# Nanobody swaps against a bacterial phage-related protein

A phenylalanine sits on a helix of this target, a bacterial phage-related protein, a turn away from a lysine and an aspartate. The starting design, a 117-residue nanobody, lay across that helix and reached the neighbouring loop and strand. Every structure and binding outcome here was predicted by computer, not measured.

Target sequence: MKRLPARFFRSANNVEPVKEWLKTLDREDCRIIGSDIKDVEFSFPIGLPLCRALSGYKDLWEIRSKITGGKIARVIFYISNGEMILLHGFIKKSQKTPKKEIDLAVKRQKEHQKYD

Starting nanobody: QVQLQESGGGLVQPGGSLRLSCAASGFTVSDYSMRWYRQAPGEEREFVAFISSSYGTTNYADSVKGRFTISRDNGKNTLYLQMNSLKPEDTAVYFCVAWDGFYPLSWGQGTQVTVSS

Predicted starting complex, target first:
């Protein structure tokens, strides 16, 4: 029985960026994203369209949520000690994940690995 | 009112098949992550399968992969679980559930499946 419990990344300032980002969204969008995160928890590994590995980045994955307004929400996570660590969430209309969003997730990944 | 009603359970021989149905009212099945869970006597509820709200992506517990298929009929607002190659260890009460973000919105009453050797 394979399960990958989700945890919010917590910064040095004791802030959980993905959790705070979710609070800024419309209720319906937050519901969709939360349900998708929960679905990945119960079934990882799972593939496109819901979830994919980020090519060229060790242990980075994204969850892709089809939210209101024709937009795609992305939540980038990495796996640490059997847990899905939620690093960064953002919304783009395009299919391509901008490098600056991935770079922020990598920065948080390295911060998390340092303090584990 | 939000309601889920399971049906289709029963007694079946090992190797047999059953199809469970879960009729939904008060919400649209395709808008929610829908799941099947099961509970054998003296055990905790166990995840069986889901179908996601975003893309209709499906997945299964390892114990049922290749034997069970989750699906939905949006025209009938109904969730299904096709269970093939049934084993005695599949004996349980089966529940459908609609998931609202991180939390369950509603559970069904459950339907008993008994696989007798």
């Amino acid at each position: 029985m394979k399960r990958l419990p989700a945890r919010f990344f917590r910064s040095a300032n004791n802030v959980e960026p993905v959790k705070e980002w979710l609070k800024t969204l419309d209720r319906e969008d937050c519901r969709i994203i939360g349900s998708d995160i929960k679905d990945v928890e119960f079934s990882f590994p799972i593939g496109l369209p819901l979830c994919r590995a980020l090519s060229g980045y060790k242990d980075l994955w994204e969850i892709r949520s089809k939210i209101t307004g024709g937009k795609i929400a992305r939540v980038i996570f990495y796996i640490s000690n059997g847990e899905m660590i939620l690093l960064h969430g953002f919304i783009k209309k395009s299919q391509k994940t901008p490098k600056k969003e991935i770079d922020l997730a990598v920065k948080r990944q390295k911060e998390h690995q340092k303090y584990d | 009112q939000v309601q889920l009603q399971e049906s289709g359970g029963g007694l079946v021989q090992p190797g047999g098949s059953l199809r469970l149905s879960c009729a939904a009212s008060g919400f649209t099945v395709s808008d929610y992550s829908m799941r099947w869970y099961r509970q054998a006597p003296g055990e905790e509820r166990e995840f069986v399968a889901f179908i996601s709200s975003s893309y209709g992506t499906t997945n299964y517990a390892d114990s049922v992969k290749g034997r069970f298929t989750i699906s939905r009929d949006n025209g009938k607002n109904t969730l299904y679980l096709q269970m093939n190659s049934l084993k005695p260890e599949d004996t349980a009460v089966y529940f459908c559930v609609a998931w609202d973000g991180f939390y369950p919105l509603s559970w069904g009453q459950g339907t008993q499946v008994t696989v007798s050797s």

Numbering runs sequentially along each chain, not by an antibody scheme. All swaps were in the binder, each made on the best design so far, the baseline.

## Tyr32 to Glu

Binder Tyr32, in CDR1, lay against target Arg31. Swapping it for Glu rendered the binder far less potent in the prediction, with no reliable placement on the target. An acid beside an arginine looks sensible, but the ring's flat face probably offered more than a charge could.

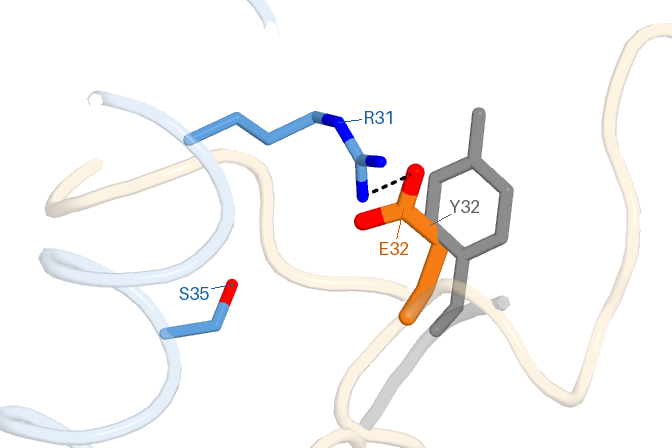
Tyr32 to Glu near target Arg31 and Ser35, with the old side chain gray, the new one orange and target residues blue. These views use one predicted model apiece and draw its polar contacts as dashes; some don't hold up in repeat predictions, and the text doesn't count them.

## Tyr32 to Val and Ser54 to Glu

This design replaced the same tyrosine along with CDR2's Ser54, which hydrogen-bonded to target Asp36. Together the swaps yielded a much looser predicted binder whose pose was uncertain. Losing the ring or putting two acids side by side could each explain it.

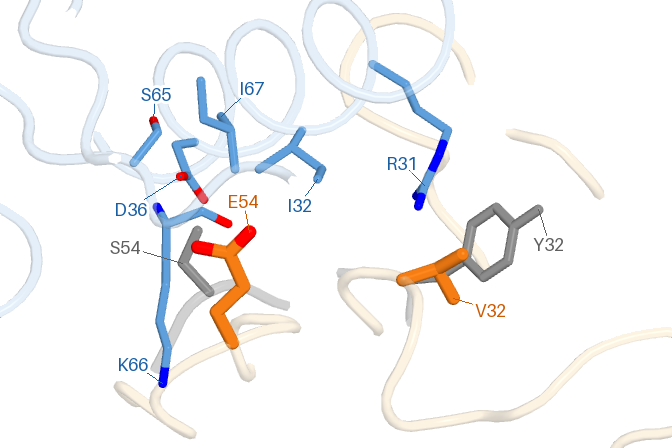
Tyr32 to Val and Ser54 to Glu, overlaid on the earlier pose, near target Arg31, Asp36 and Lys66.

## Phe50 to Tyr

Phe50, in CDR2, rested on target Asp39, Ser43 and Ile46. Introducing Tyr gave essentially no shift in predicted binding. The new ring kept the first two contacts but lost Ile46, and binder Arg35 slipped off target Phe42. The hydroxyl apparently added nothing useful, so Phe stayed.

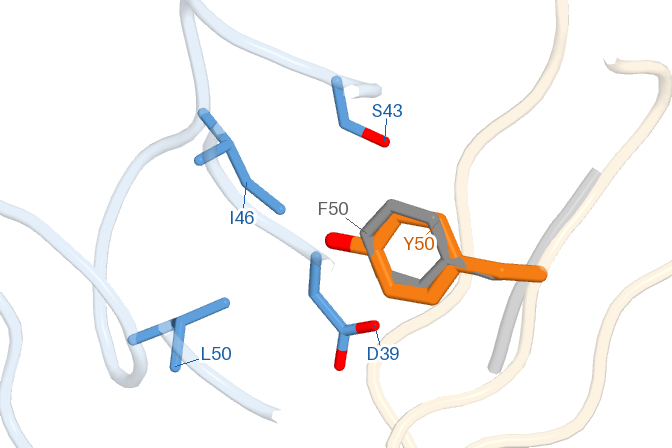
Phe50 to Tyr beside target Asp39, Ser43 and Ile46.

## Asn59 to Leu

CDR2's Asn59 touched target Ser43 and hydrogen-bonded to its backbone. Leu was predicted to weaken binding, and no dependable pose emerged. It gave up the hydrogen bond, perhaps without the shape to pack well in exchange.

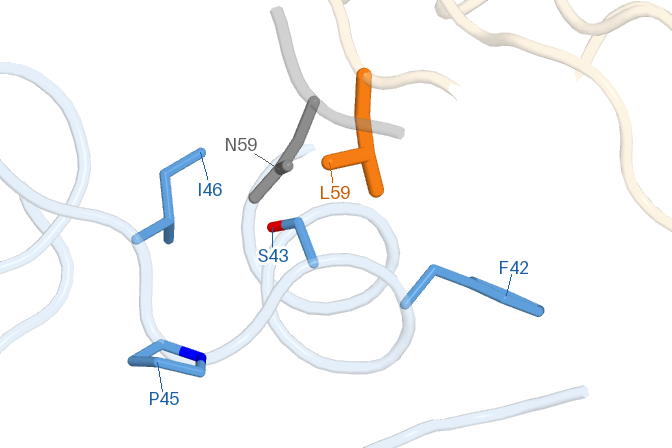
Asn59 to Leu near target Phe42, Ser43 and Ile46.

## Arg35 to Glu and Asp100 to Tyr

In CDR1, Arg35 formed a salt bridge with target Asp39 and leaned on Phe42; in CDR3, Asp100 touched target Arg31. With both swapped, predicted binding went down and the placement became unreliable. Glu facing Asp39 is a natural suspect, though neither swap was tried alone.

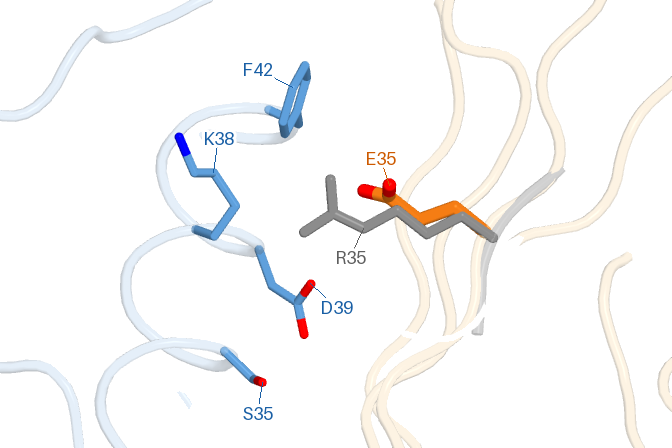
Arg35 to Glu, overlaid on the earlier pose, near target Lys38, Asp39 and Phe42.

## Tyr55 to Gln

Tyr55, in CDR2, nestled among target Pro49, Leu50, Arg64 and Lys66, hydrogen-bonding to the Arg64 backbone. Gln appeared detrimental to modelled binding and left the pose unresolved. A slim, polar side chain probably cannot cover this surface of nonpolar residues and long side-chain stems as a ring does.

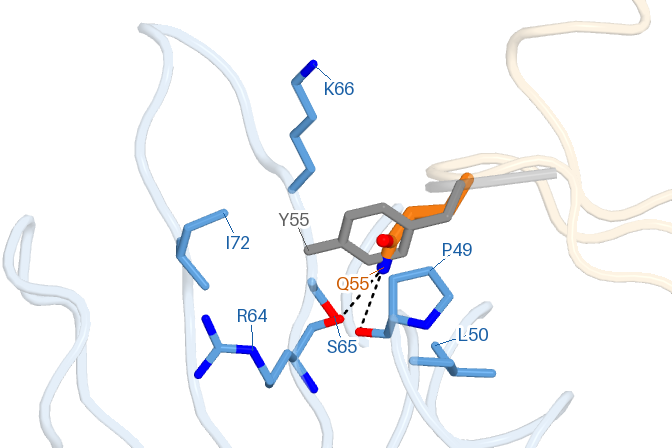
Tyr55 to Gln among target Pro49, Leu50, Arg64 and Lys66.

## Ser53 to Val

CDR2's Ser53 only grazed target Asp36. Val rendered the binder far more potent in the prediction. It settled against target Ile32, plausibly covering a hydrophobic spot that serine had left unused. Elsewhere, binder Tyr60 gained a backbone hydrogen bond to target Arg3, and binder Phe102 reached target Phe8. This design became the baseline.

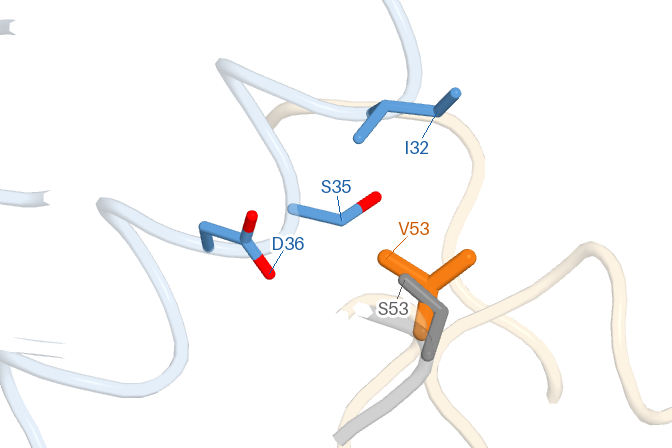
Ser53 to Val beside target Ile32, Ser35 and Asp36.

## Phe50 to Val

In this baseline, Phe50 lay on target Asp39 and Ser43. Val yielded a looser predicted binder. It retained only Asp39, and although neighbouring binder residues picked up contacts, the hydrogen bonds to target Arg3 and the Lys38 backbone disappeared. Valine was probably too short to fill the ring's space.

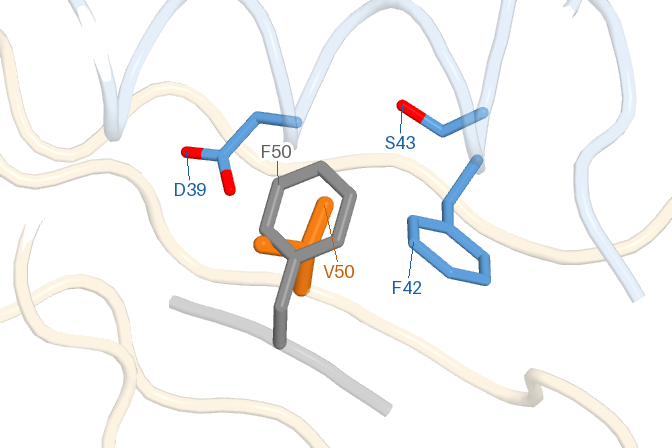
Phe50 to Val near target Asp39, Phe42 and Ser43.

## Tyr32 to Trp

Tyr32 still rested on target Arg31. Putting Trp there brought no real shift in predicted binding. The indole made the same contact, suggesting that an aromatic face suits the arginine while extra size adds little. Tyr was retained.

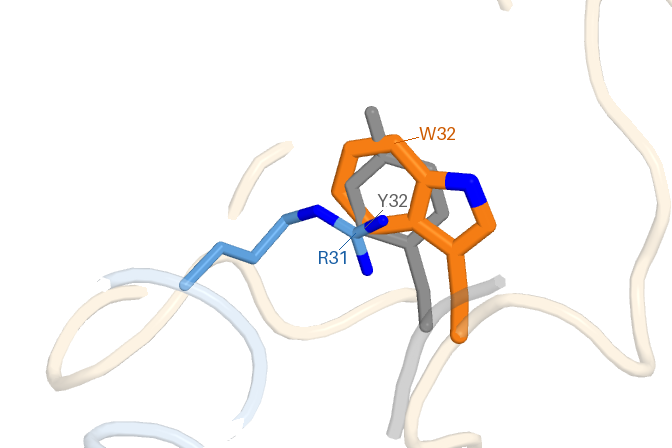
Tyr32 to Trp against target Arg31.

## Asp31 to Pro

Asp31, in CDR1, hydrogen-bonded through its backbone to target Arg31. Pro was predicted to weaken binding sharply. The bond vanished, leaving only a glancing contact, possibly because proline's constrained backbone could not hold the required geometry.

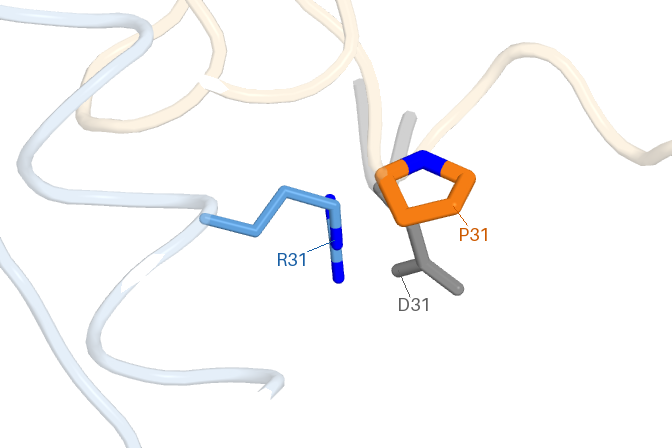
Asp31 to Pro beside target Arg31.

## Asn59 to Tyr

By now Asn59 simply touched target Ser43. With Tyr, predicted binding went up. The ring spread across target Phe42, Ser43 and Ile46, and framework Phe47 reached target Met1. That broader packing seemingly outweighed losing the binder's Thr57 contact with Ile46 and its Tyr60 and Asp62 links to Arg3. Leucine's earlier result suggests that hydrophobicity alone was insufficient. Tyr59 joined Val53 in the baseline.

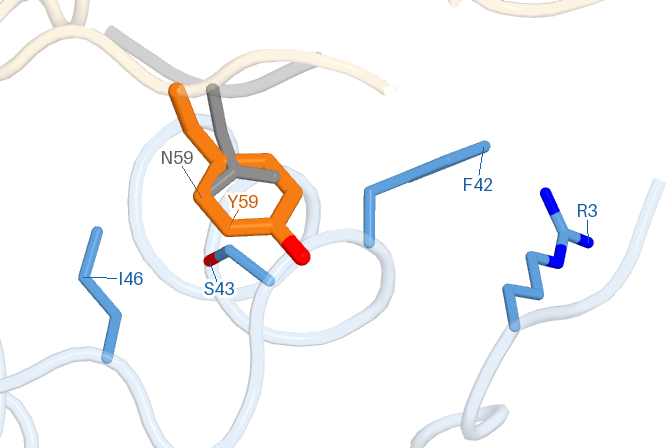
Asn59 to Tyr near target Arg3, Phe42, Ser43 and Ile46.

## Phe50 to Val alongside Tyr59

With Tyr59 present, Phe50 still contacted target Asp39 and Ser43. This time Val appeared severely detrimental to modelled binding. It scarcely reached either residue, and despite some new packing nearby, contacts with target Met1 and Phe8 and the hydrogen bond to the Lys38 backbone were lost. The neighbouring tyrosine evidently could not stand in for the missing ring.

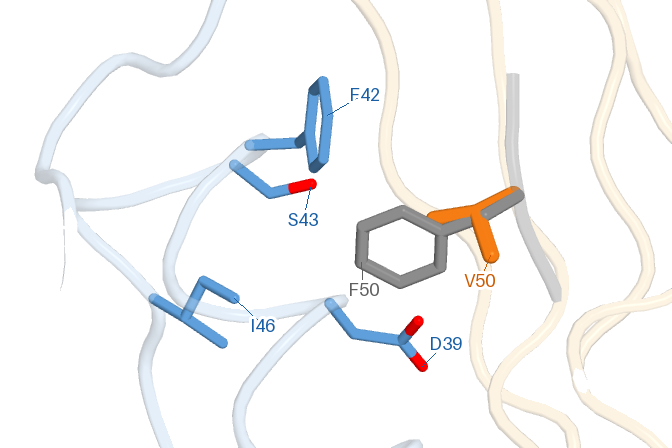
Phe50 to Val near target Asp39, Phe42, Ser43 and Ile46.

## Arg35 to Trp and Tyr55 to Phe

Arg35 held its salt bridge to target Asp39, hydrogen-bonded to the Lys38 backbone and touched Phe42. Tyr55 lay against target Pro49, Leu50 and Lys66. The two swaps together rendered the binder more potent in the prediction.

Trp35 packed against Lys38 and Phe42 while hydrogen-bonding to Asp39, so a neutral donor could apparently replace the charge. Phe55 kept Pro49 and Lys66 and traded Leu50 for Arg64 and Ile72. Binder Ser54 and Thr57 gained contacts with target Ser65 and Ile46, respectively, while those with target Met1 and Leu22 went. Neither swap can be credited separately, and both entered the baseline.

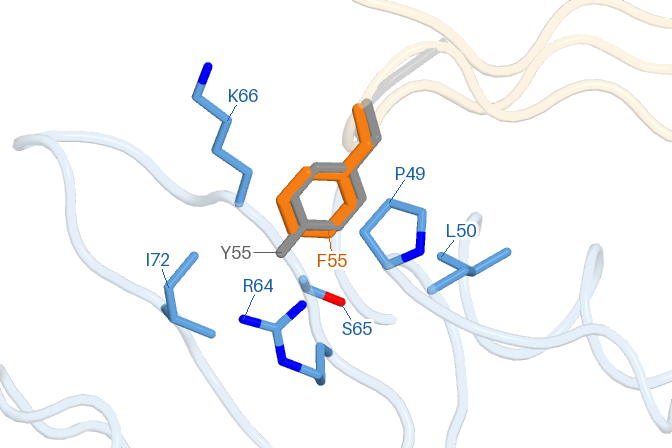
Tyr55 to Phe among target Pro49, Leu50, Arg64, Lys66 and Ile72.

## Tyr59 to Phe

Tyr59 now hydrogen-bonded to target Arg3 and covered Ser43 and Ile46. Phe yielded a predicted binder roughly equivalent to the baseline. It touched all three without the hydrogen bond, implying that the ring mattered more than the hydroxyl. Tyr remained.

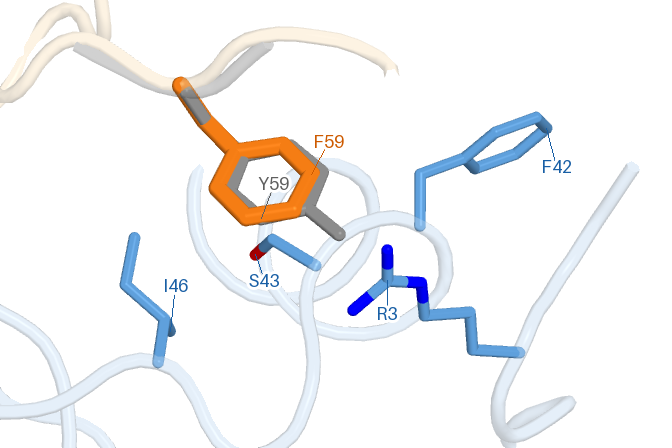
Tyr59 to Phe near target Arg3, Ser43 and Ile46.

## Ser54 to Leu and Phe55 to Glu

Ser54 hydrogen-bonded to target Asp36 and the Lys66 backbone and touched Ser65, while Phe55 sat among target Pro49, Arg64, Lys66 and Ile72. Introducing Leu and Glu brought a steep decline in predicted binding, with no trustworthy pose. Losing the hydroxyl, the ring or both could be responsible; the nearby basic residues did not rescue the design.

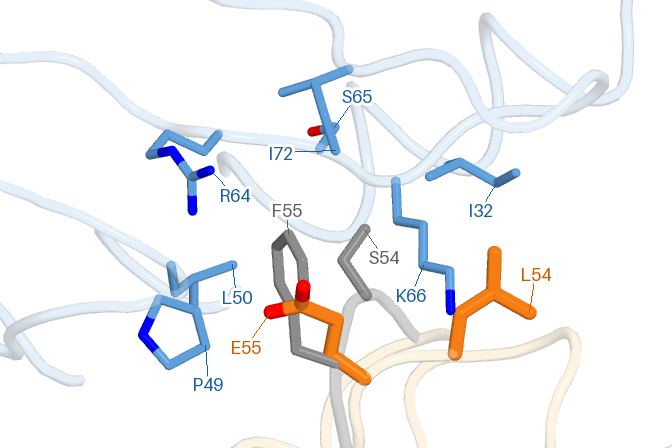
Ser54 to Leu and Phe55 to Glu, overlaid on the earlier pose, near target Pro49, Arg64, Lys66 and Ile72.

## Val53 to Glu

Val53 rested against target Ile32. Glu was predicted to weaken binding greatly. It still touched Ile32 and even formed a salt bridge with target Arg31, but it also approached target Glu28. Repulsion and the cost of placing a charge against a hydrophobic residue probably outweighed the new ion pair.

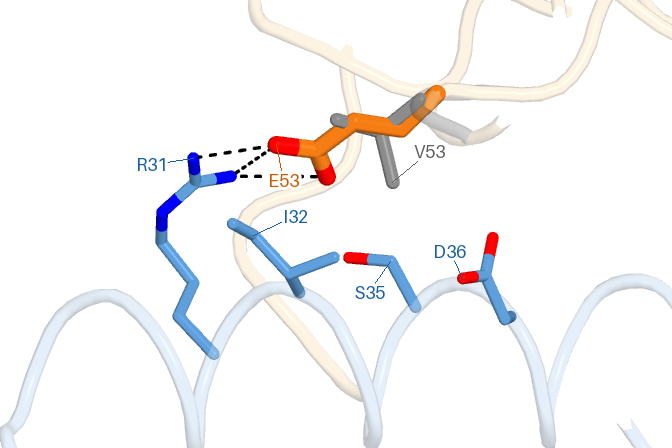
Val53 to Glu near target Arg31, Ile32 and Asp36.

## What the target wants

The best design carried Arg35 to Trp, Ser53 to Val, Tyr55 to Phe and Asn59 to Tyr. Its predicted binding was far better than the starting design's, with a confidently modelled interface.

Final nanobody: QVQLQESGGGLVQPGGSLRLSCAASGFTVSDYSMWWYRQAPGEEREFVAFISVSFGTTYYADSVKGRFTISRDNGKNTLYLQMNSLKPEDTAVYFCVAWDGFYPLSWGQGTQVTVSS

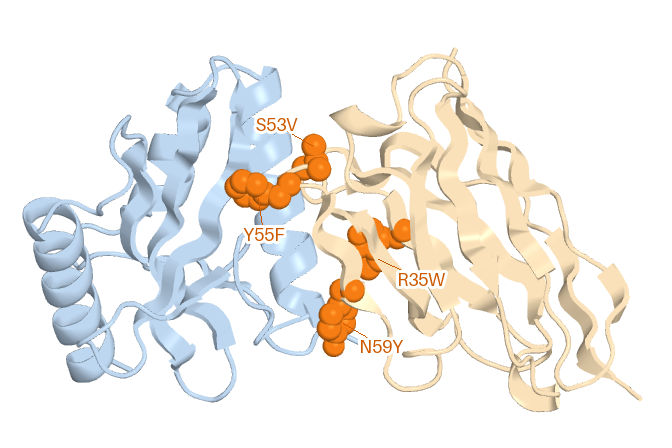
The final complex, with the target pale blue, the binder pale orange and side chains that differ from the start as orange spheres.

The predictions favored nonpolar packing across this charged surface. The largest gain came from a compact hydrophobe at binder position 53, against target Ile32. Aromatic rings suited binder position 32 against target Arg31, position 50 over Asp39 and Ser43, position 55 between Pro49 and the strand residues, and position 59 over Ser43 and Ile46. At position 35, the best design used Trp to cover target Lys38 and Phe42 while donating a hydrogen bond to Asp39.

The accompanying polar contacts included the binder's Asp31 backbone with target Arg31, Ser33 with Asp39, and Ser54 with Asp36 and Lys66, although Ser33 was never varied and Ser54 never alone. CDR3 kept its sequence and lay along the target from Arg31 to Lys38.

The predictions disfavored replacing rings with smaller or polar side chains, proline at binder position 31 and leucine at 59. Every design that introduced a glutamate fared worse, even where a target arginine lay within reach.